# Side-chain changes in a nanobody modelled against an LprI-like protein

A glutamate on a helix of the target, a lysozyme inhibitor LprI-like N-terminal domain-containing protein, was the meeting point of different loops of the starting nanobody. Arginines from CDR3 formed salt bridges with it, while an isoleucine from CDR1 rested against it. Along the same helical surface, CDR2 made both nonpolar and polar contacts. All structures and binding effects described here were computed, and none was tested experimentally.

Target sequence: MRKLLIAGLLLLGAIAFAGKYENELTERMKVAEEKAQTGWDSGVRADMVNASLDLDKEWEKEMNKVYDLILKKLPAKEKTKFKSEQQKWLKNRESQVQKAYDKYTKEEGPRMAGELAASERLSITKERVLELAKRYDKMNVKK

Starting nanobody: DVQLVESGGGLVQPGGSLRLSCAASESIISISITAWYRQGPGEQRELVAVILIGGSTKYADSVKGRFTISRDNAKNMVYLLMSNLRPEDTAVYYCNRLGRSPWGQGTQVTVSS

Structure prediction before any mutation:
Amino acid sequence: MRKLLIAGLLLLGAIAFAGKYENELTERMKVAEEKAQTGWDSGVRADMVNASLDLDKEWEKEMNKVYDLILKKLPAKEKTKFKSEQQKWLKNRESQVQKAYDKYTKEEGPRMAGELAASERLSITKERVLELAKRYDKMNVKK
Amino acid sequence: DVQLVESGGGLVQPGGSLRLSCAASESIISISITAWYRQGPGEQRELVAVILIGGSTKYADSVKGRFTISRDNAKNMVYLLMSNLRPEDTAVYYCNRLGRSPWGQGTQVTVSS
Repeated sequence: MRKLLIAGLLLLGAIAFAGKYENELTERMKVAEEKAQTGWDSGVRADMVNASLDLDKEWEKEMNKVYDLILKKLPAKEKTKFKSEQQKWLKNRESQVQKAYDKYTKEEGPRMAGELAASERLSITKERVLELAKRYDKMNVKK
Repeated sequence: DVQLVESGGGLVQPGGSLRLSCAASESIISISITAWYRQGPGEQRELVAVILIGGSTKYADSVKGRFTISRDNAKNMVYLLMSNLRPEDTAVYYCNRLGRSPWGQGTQVTVSS
């Protein structure tokens, strides 16, 4: 049973065949991801934090690109809703990062809190960019 | 919504070992910070271990040297290997993407002679 479930999960769970935009995005980001990994592997706390912050900036540039692509493709009456969605998302990200920083400062001290918060910000940004990339690919399939 | 499902808890004697598993419903583990938390009776949920996007791990002082967090991106799994268990490790253990809702039901670990 466990082997069959694992085999079934491998067949089904690997799922989401990435669309064209998402694949191109992932390929484009390989160099920045490799640079970040070098910083994370350095063992120097400042370099590790900066790796996360620098990679977050690169993902945010990609977020803005795909946000603009989606916006241009949307019907006029849906553009306002999408702009509002993105503004809410931006505010929520800042709130989530601040809550994480405050919590970890209390629990683990400010040095560790900074590292965790930078990594959390990167995770939140990257997840959004991939979500938007998937949305854009779906829009391109509907002809 | 991504679902994280905990398993592997049970009753063990002091000094024993358990491995907890965290299965994600989507291929999200490689791009998430995943953490194990625990909550004892009447206590607040506390961070136990965390694995960062780049693979670095951090631990609460109370479990350093005894617990190991790891992940398998291909299987979309995170694990907590607990060794040299003590009665104070008794708790419901949760895996979570760093405090995001929703929380799973957790898996009970009981360390008792």

Residues are numbered sequentially along each chain, not by an antibody scheme. Each variant was made from the best design so far and compared with it.

## 1. I33->V

I33->V, in CDR1, was strongly favored by the calculation and was carried forward. Valine lay against target S119 and E120, as isoleucine had. Elsewhere, framework Y37 gained a hydrogen bond to target Y104, and the backbone of binder I53 gained another to target S119. Trimming the side chain by a carbon may have let the nanobody settle closer, bringing these polar groups within reach.

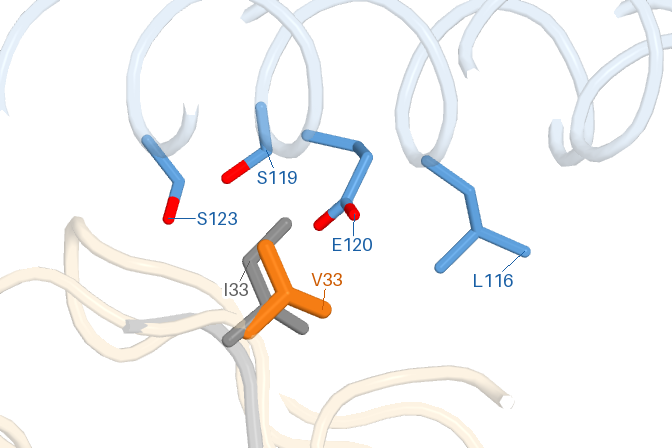
I33->V is shown with the old side chain in gray, the new one in orange, and target L116, S119, E120 and S123 in blue. Dashes in these pictures mark polar contacts in a single prediction; the text counts only contacts that most of the models share.

## 2. S30->P

The CDR1 mutation S30->P ranked lower and was not kept. Neither serine nor proline made a stable contact with the target, so the contacts did not explain the result. Proline restricts the backbone and might have strained the loop beside binder I31, whose backbone bonded to target S123.

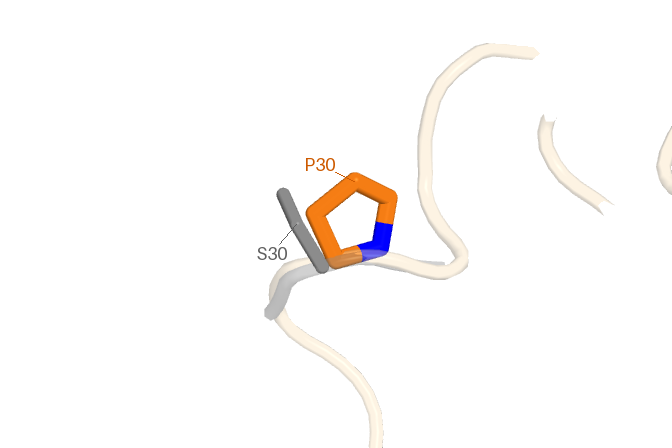
S30->P is shown, with no target residue near enough to be drawn.

## 3. S32->Q

With S32->Q in CDR1, the modelled interface deteriorated, and serine was retained. Serine had only grazed target S123, and glutamine extended this marginal contact to E127. Meanwhile, binder I28 lost its packing against target E127, and binder L52 against target L116. The longer side chain may have displaced its neighbors without offering much in return.

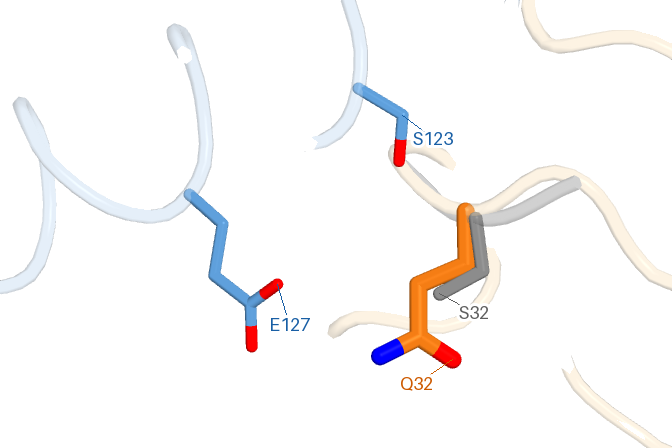
S32->Q is shown beside target S123 and E127.

## 4. R97->Y

R97->Y, in CDR3, was predicted to be highly deleterious and was discarded. Arginine had formed a salt bridge with target E127, which a neutral aromatic ring cannot reproduce. The variant could not be placed reliably on the target, so the lost charge pairing was a plausible cause but not a demonstrated one.

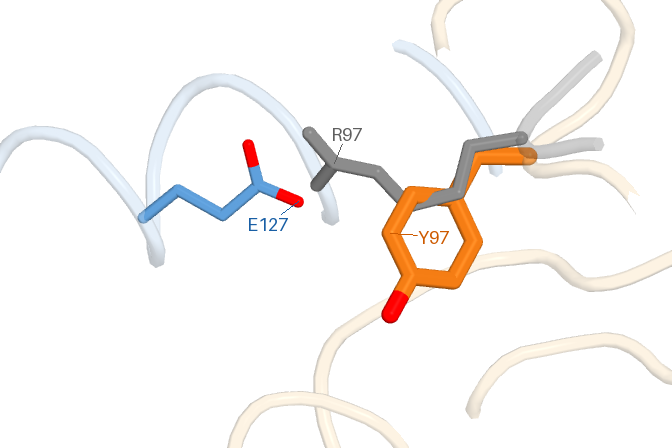
R97->Y is shown with target E127.

## 5. R97->D

R97->D ranked far lower, and arginine stayed. No dependable binding geometry emerged for this variant. In the earlier arrangement, a short acidic side chain would have replaced the cation paired with target E127, presumably turning attraction into repulsion.

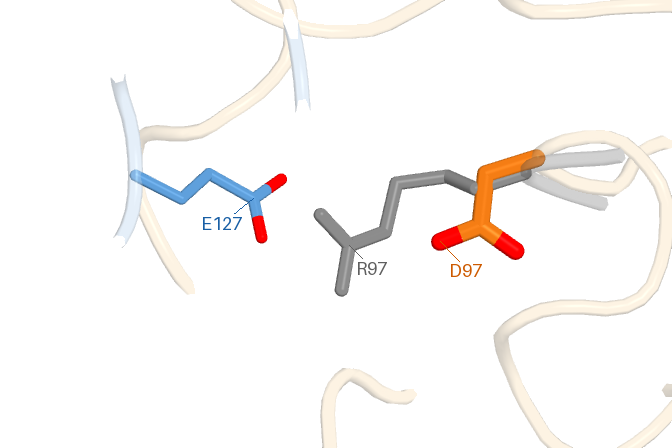
R97->D is shown near target E127.

## 6. L52->T

The CDR2 mutation L52->T was strongly disfavored by the calculation and was dropped. Leucine had covered target E115, L116 and S119, whereas threonine only brushed L116 and S119. The hydrogen bond from binder Y37 to target Y104 also disappeared. Threonine was probably too short and too polar to fill this stretch of the interface.

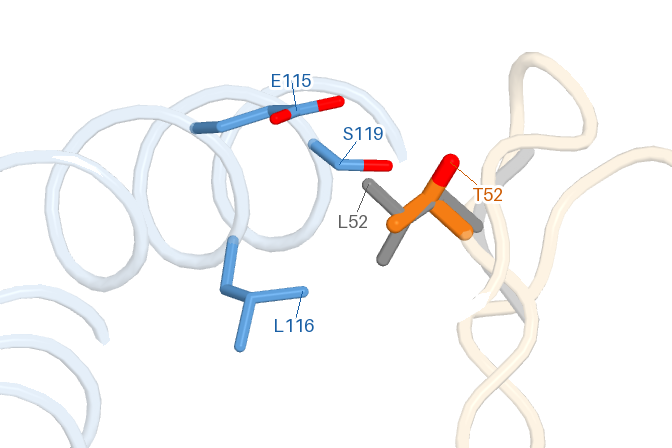
L52->T is shown alongside target E115, L116 and S119.

## 7. V50->G

V50->G, also in CDR2, was predicted to be very harmful, so valine remained. It had made a hydrophobic contact with target L116, while glycine had no persistent partner. Removing the side chain likely left a gap beside the target leucine and may also have loosened the binder's backbone.

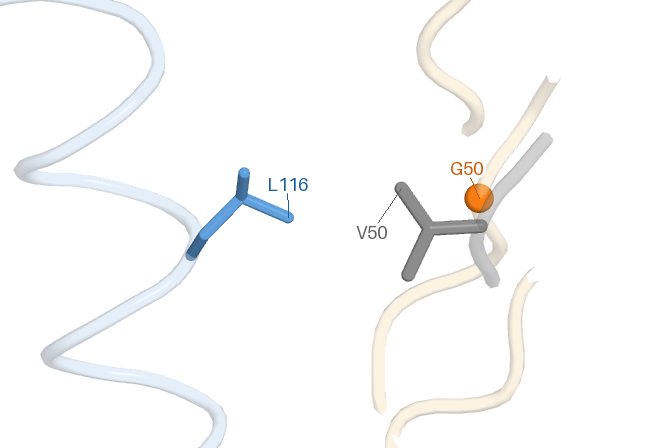
V50->G is shown with target L116.

## 8. G54->I

After G54->I in CDR2, the modelled interface deteriorated sharply, and the mutation was rejected. The glycine backbone had formed a hydrogen bond with target Q37, but the placement of the isoleucine variant was uncertain. A bulky, branched residue may not have fitted so near the target, or the loop may have required a backbone conformation readily available only to glycine.

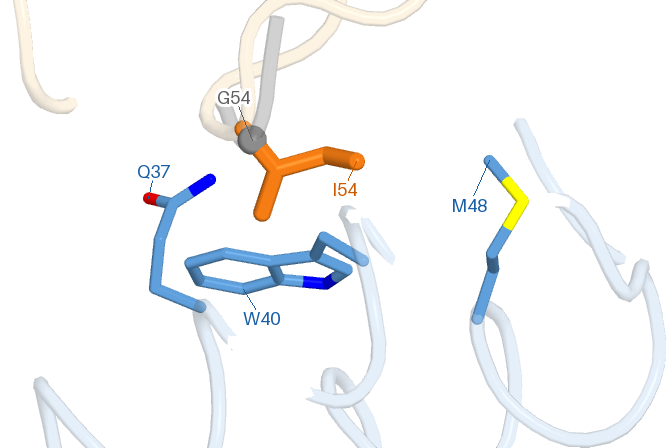
The G54->I variant is laid onto the earlier design's pose, with target Q37, W40 and M48.

## 9. L52->F

L52->F ranked far below the best design so far and was set aside. Phenylalanine still reached target E115, L116 and S119. However, framework L47 no longer rested on target Y104, and the backbone bond from binder I53 to target S119 was lost. The larger, rigid ring seems to have preserved the local contacts at the expense of the surrounding fit.

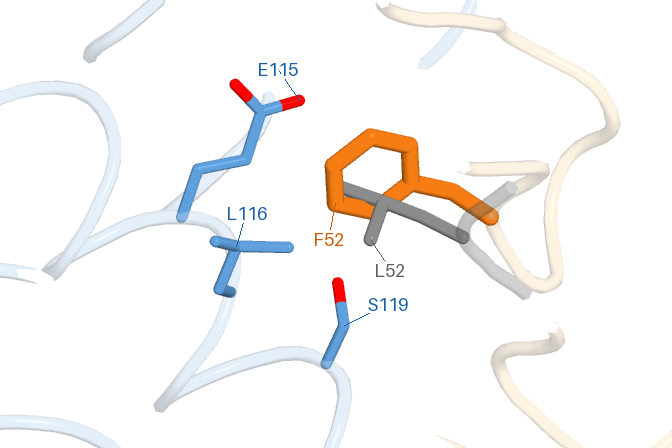
L52->F is shown beside target E115, L116 and S119.

## 10. R97->G

R97->G was heavily disfavored by the calculation and was not adopted. It removed the side chain that had paired with target E127, and the resulting complex was poorly defined. Aromatic, acidic and minimal replacements had now fared similarly, suggesting that their shared problem was the missing arginine.

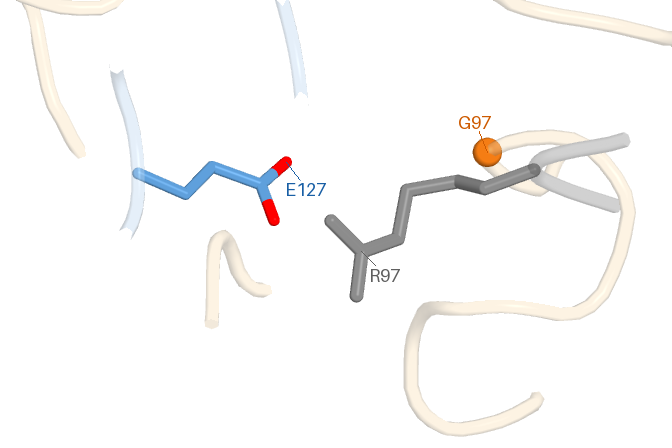
R97->G is shown with target E127.

## 11. L52->I

L52->I was predicted to be strongly deleterious, and leucine was kept. The variant had no well-defined orientation, so it was unclear what became of the packing against target E115, L116 and S119. Isoleucine matches leucine in size and nonpolar character but branches nearer the backbone, which suggested that shape mattered here.

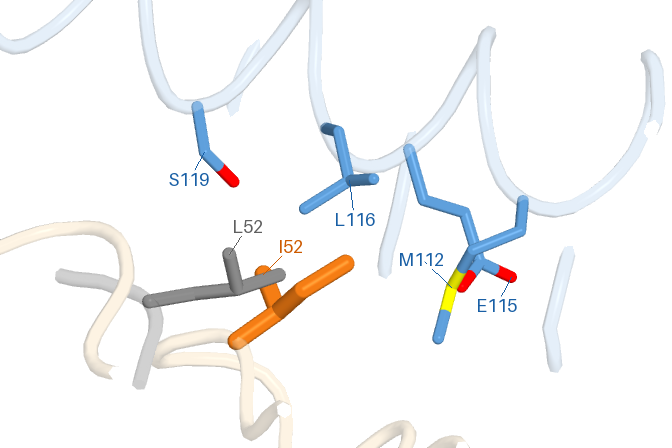
L52->I is shown with target M112, E115, L116 and S119.

## 12. G99->D

With G99->D in CDR3, the modelled interface improved, and this variant, which also carried V33, became the best design so far. Glycine had made no lasting contact. Aspartate lay against target K103 and Y104, forming a salt bridge with the lysine and a hydrogen bond with the tyrosine. The gain probably came from placing a carboxylate where both a positive charge and a hydrogen-bond donor were available.

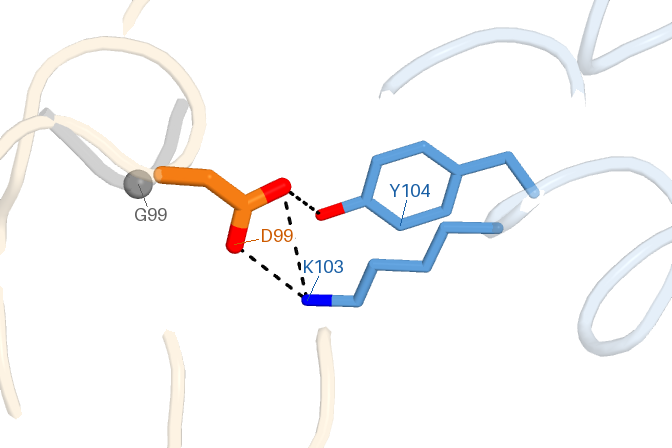
G99->D is shown beside target K103 and Y104.

## 13. S56->G

S56->G, in CDR2, was predicted to be neutral and was not carried forward. Serine had only skimmed target M48, and glycine made no consistent contact. This peripheral side chain apparently contributed little, unlike binder V50, where glycine had been costly.

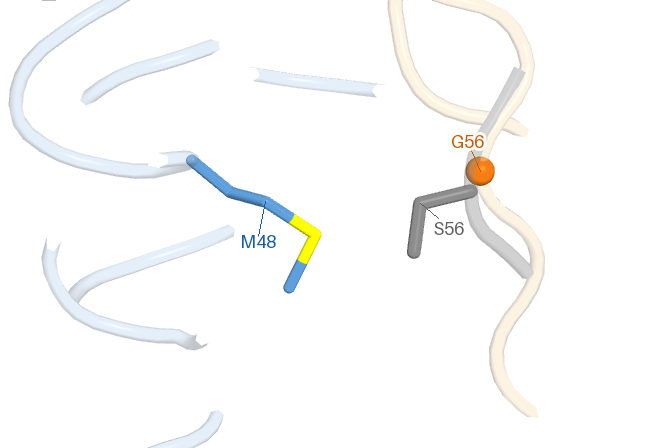
S56->G is shown with target M48.

## 14. L52->D

L52->D ranked much lower and was discarded. Of leucine's packing against target E115, L116 and S119, aspartate retained only that with S119, and it brought a negative charge close to E115. Binder V33 also lost its packing with target E120, as did binder D99 with target Y104. Repulsion likely compounded the loss of nonpolar surface.

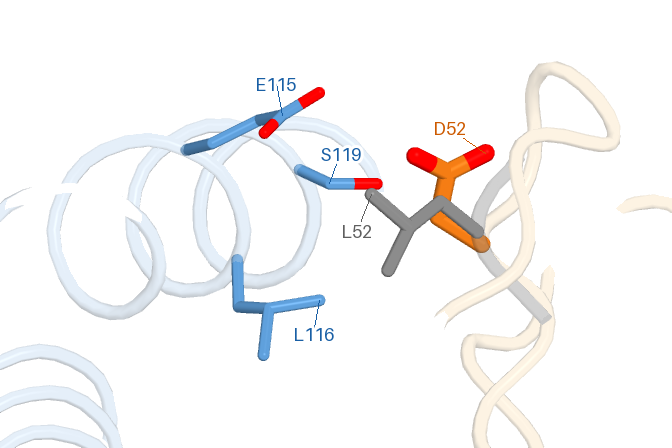
L52->D is shown alongside target E115, L116 and S119.

## 15. I31->T

The CDR1 mutation I31->T was predicted to be very harmful and was not retained. Isoleucine had leaned on target K126 and E127 while its backbone bonded to target S123. The threonine variant gave no trustworthy arrangement for comparison. A smaller, polar side chain may have covered the aliphatic stems of those charged residues less well.

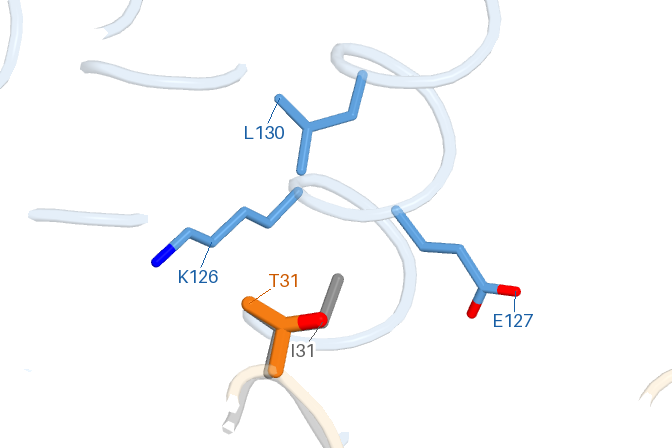
The I31->T variant is laid onto the earlier design's pose, with target K126, E127 and L130.

## 16. I53->L

I53->L, in CDR2, ranked about level with the best design so far, which kept its isoleucine. Leucine preserved the backbone bond to target S119 and the packing with L122 and S123, though not with W40. Binder I31 gained contact with target L130, while binder V33 lost contact with target E120. These shifts may have offset each other, and the position seemed less sensitive to branching than its neighbor, binder position 52.

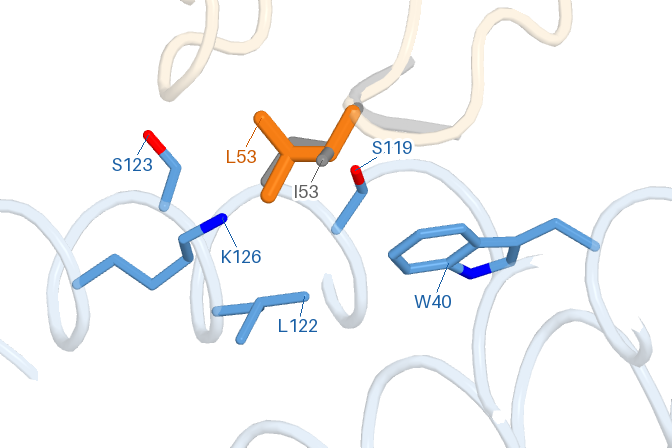
I53->L is shown among target W40, S119, L122, S123 and K126.

## 17. I31->D

I31->D was disfavored by the calculation, and isoleucine stayed. Aspartate kept the backbone bond to target S123 and the packing with K126, and added a salt bridge to that lysine, but no longer lay against E127. Binder L47 and R100 gained contacts with target E108 and I124, respectively. Packing was lost between binder V33 and target E120, and between binder D99 and target K103 and Y104. The salt bridge may have partly compensated for the missing nonpolar side chain, which would explain a milder penalty than with threonine.

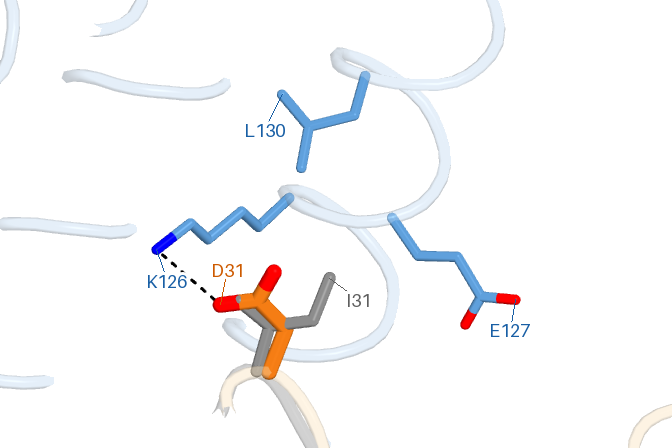
I31->D is shown with target K126, E127 and L130.

## 18. L52->A

With L52->A, the modelled interface deteriorated greatly, and the mutation was dropped. Where leucine had spanned target E115, L116 and S119, alanine scarcely reached S119. Binder Y37 lost its hydrogen bond to target Y104, and binder V50 and D99 lost their packing with target L116 and K103, respectively. Such scattered losses suggested that leucine helped to seat the whole nanobody.

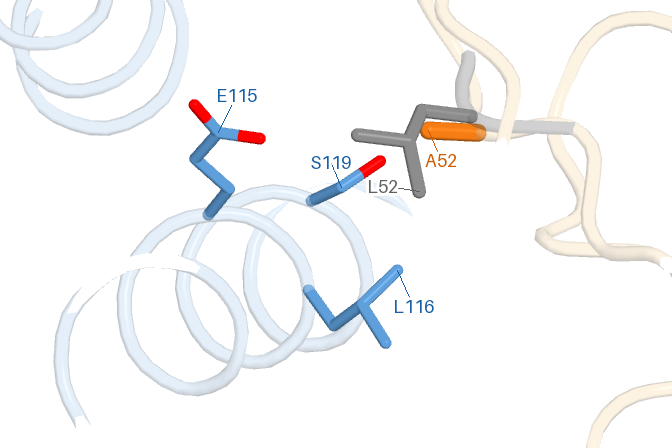
L52->A is shown beside target E115, L116 and S119.

## The resulting design and the target's preferences

The best design overall was I33->V/G99->D. It ranked far higher than the starting nanobody, and its interface was predicted with confidence.

Final nanobody: DVQLVESGGGLVQPGGSLRLSCAASESIISISVTAWYRQGPGEQRELVAVILIGGSTKYADSVKGRFTISRDNAKNMVYLLMSNLRPEDTAVYYCNRLDRSPWGQGTQVTVSS

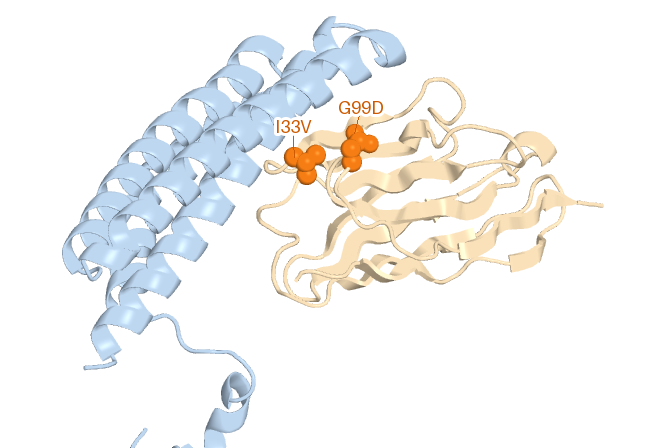
The whole final complex is shown with the target in pale blue, the binder in pale orange, and the side chains from I33->V/G99->D as orange spheres.

The predictions favored a closely fitted aliphatic center. This meant binder L52 over target E115, L116 and S119, binder V50 against target L116, and valine in preference to isoleucine at binder position 33, facing target S119 and E120. Binder position 53 accepted isoleucine or leucine, while position 31 did best with isoleucine against target K126 and E127.

Around this center, the calculation favored complementary charges: binder R97 for target E127, and binder D99 for target K103 and neighboring Y104. The backbones of binder I31, I53 and G54 supplied hydrogen bonds to target S123, S119 and Q37, respectively. The model also paired binder K58 with target E115, binder R100 with target E120 and E127, and framework Y37 and L47 with target Y104, although no variant tested those positions.

The changes predicted to be best avoided in the binder were loss of R97, removal of the V50 side chain, bulk at G54, polar replacements for I31, proline at S30 and glutamine at S32. At binder position 52, smaller, larger, acidic and differently branched side chains all ranked far lower, so the predictions favored leucine specifically.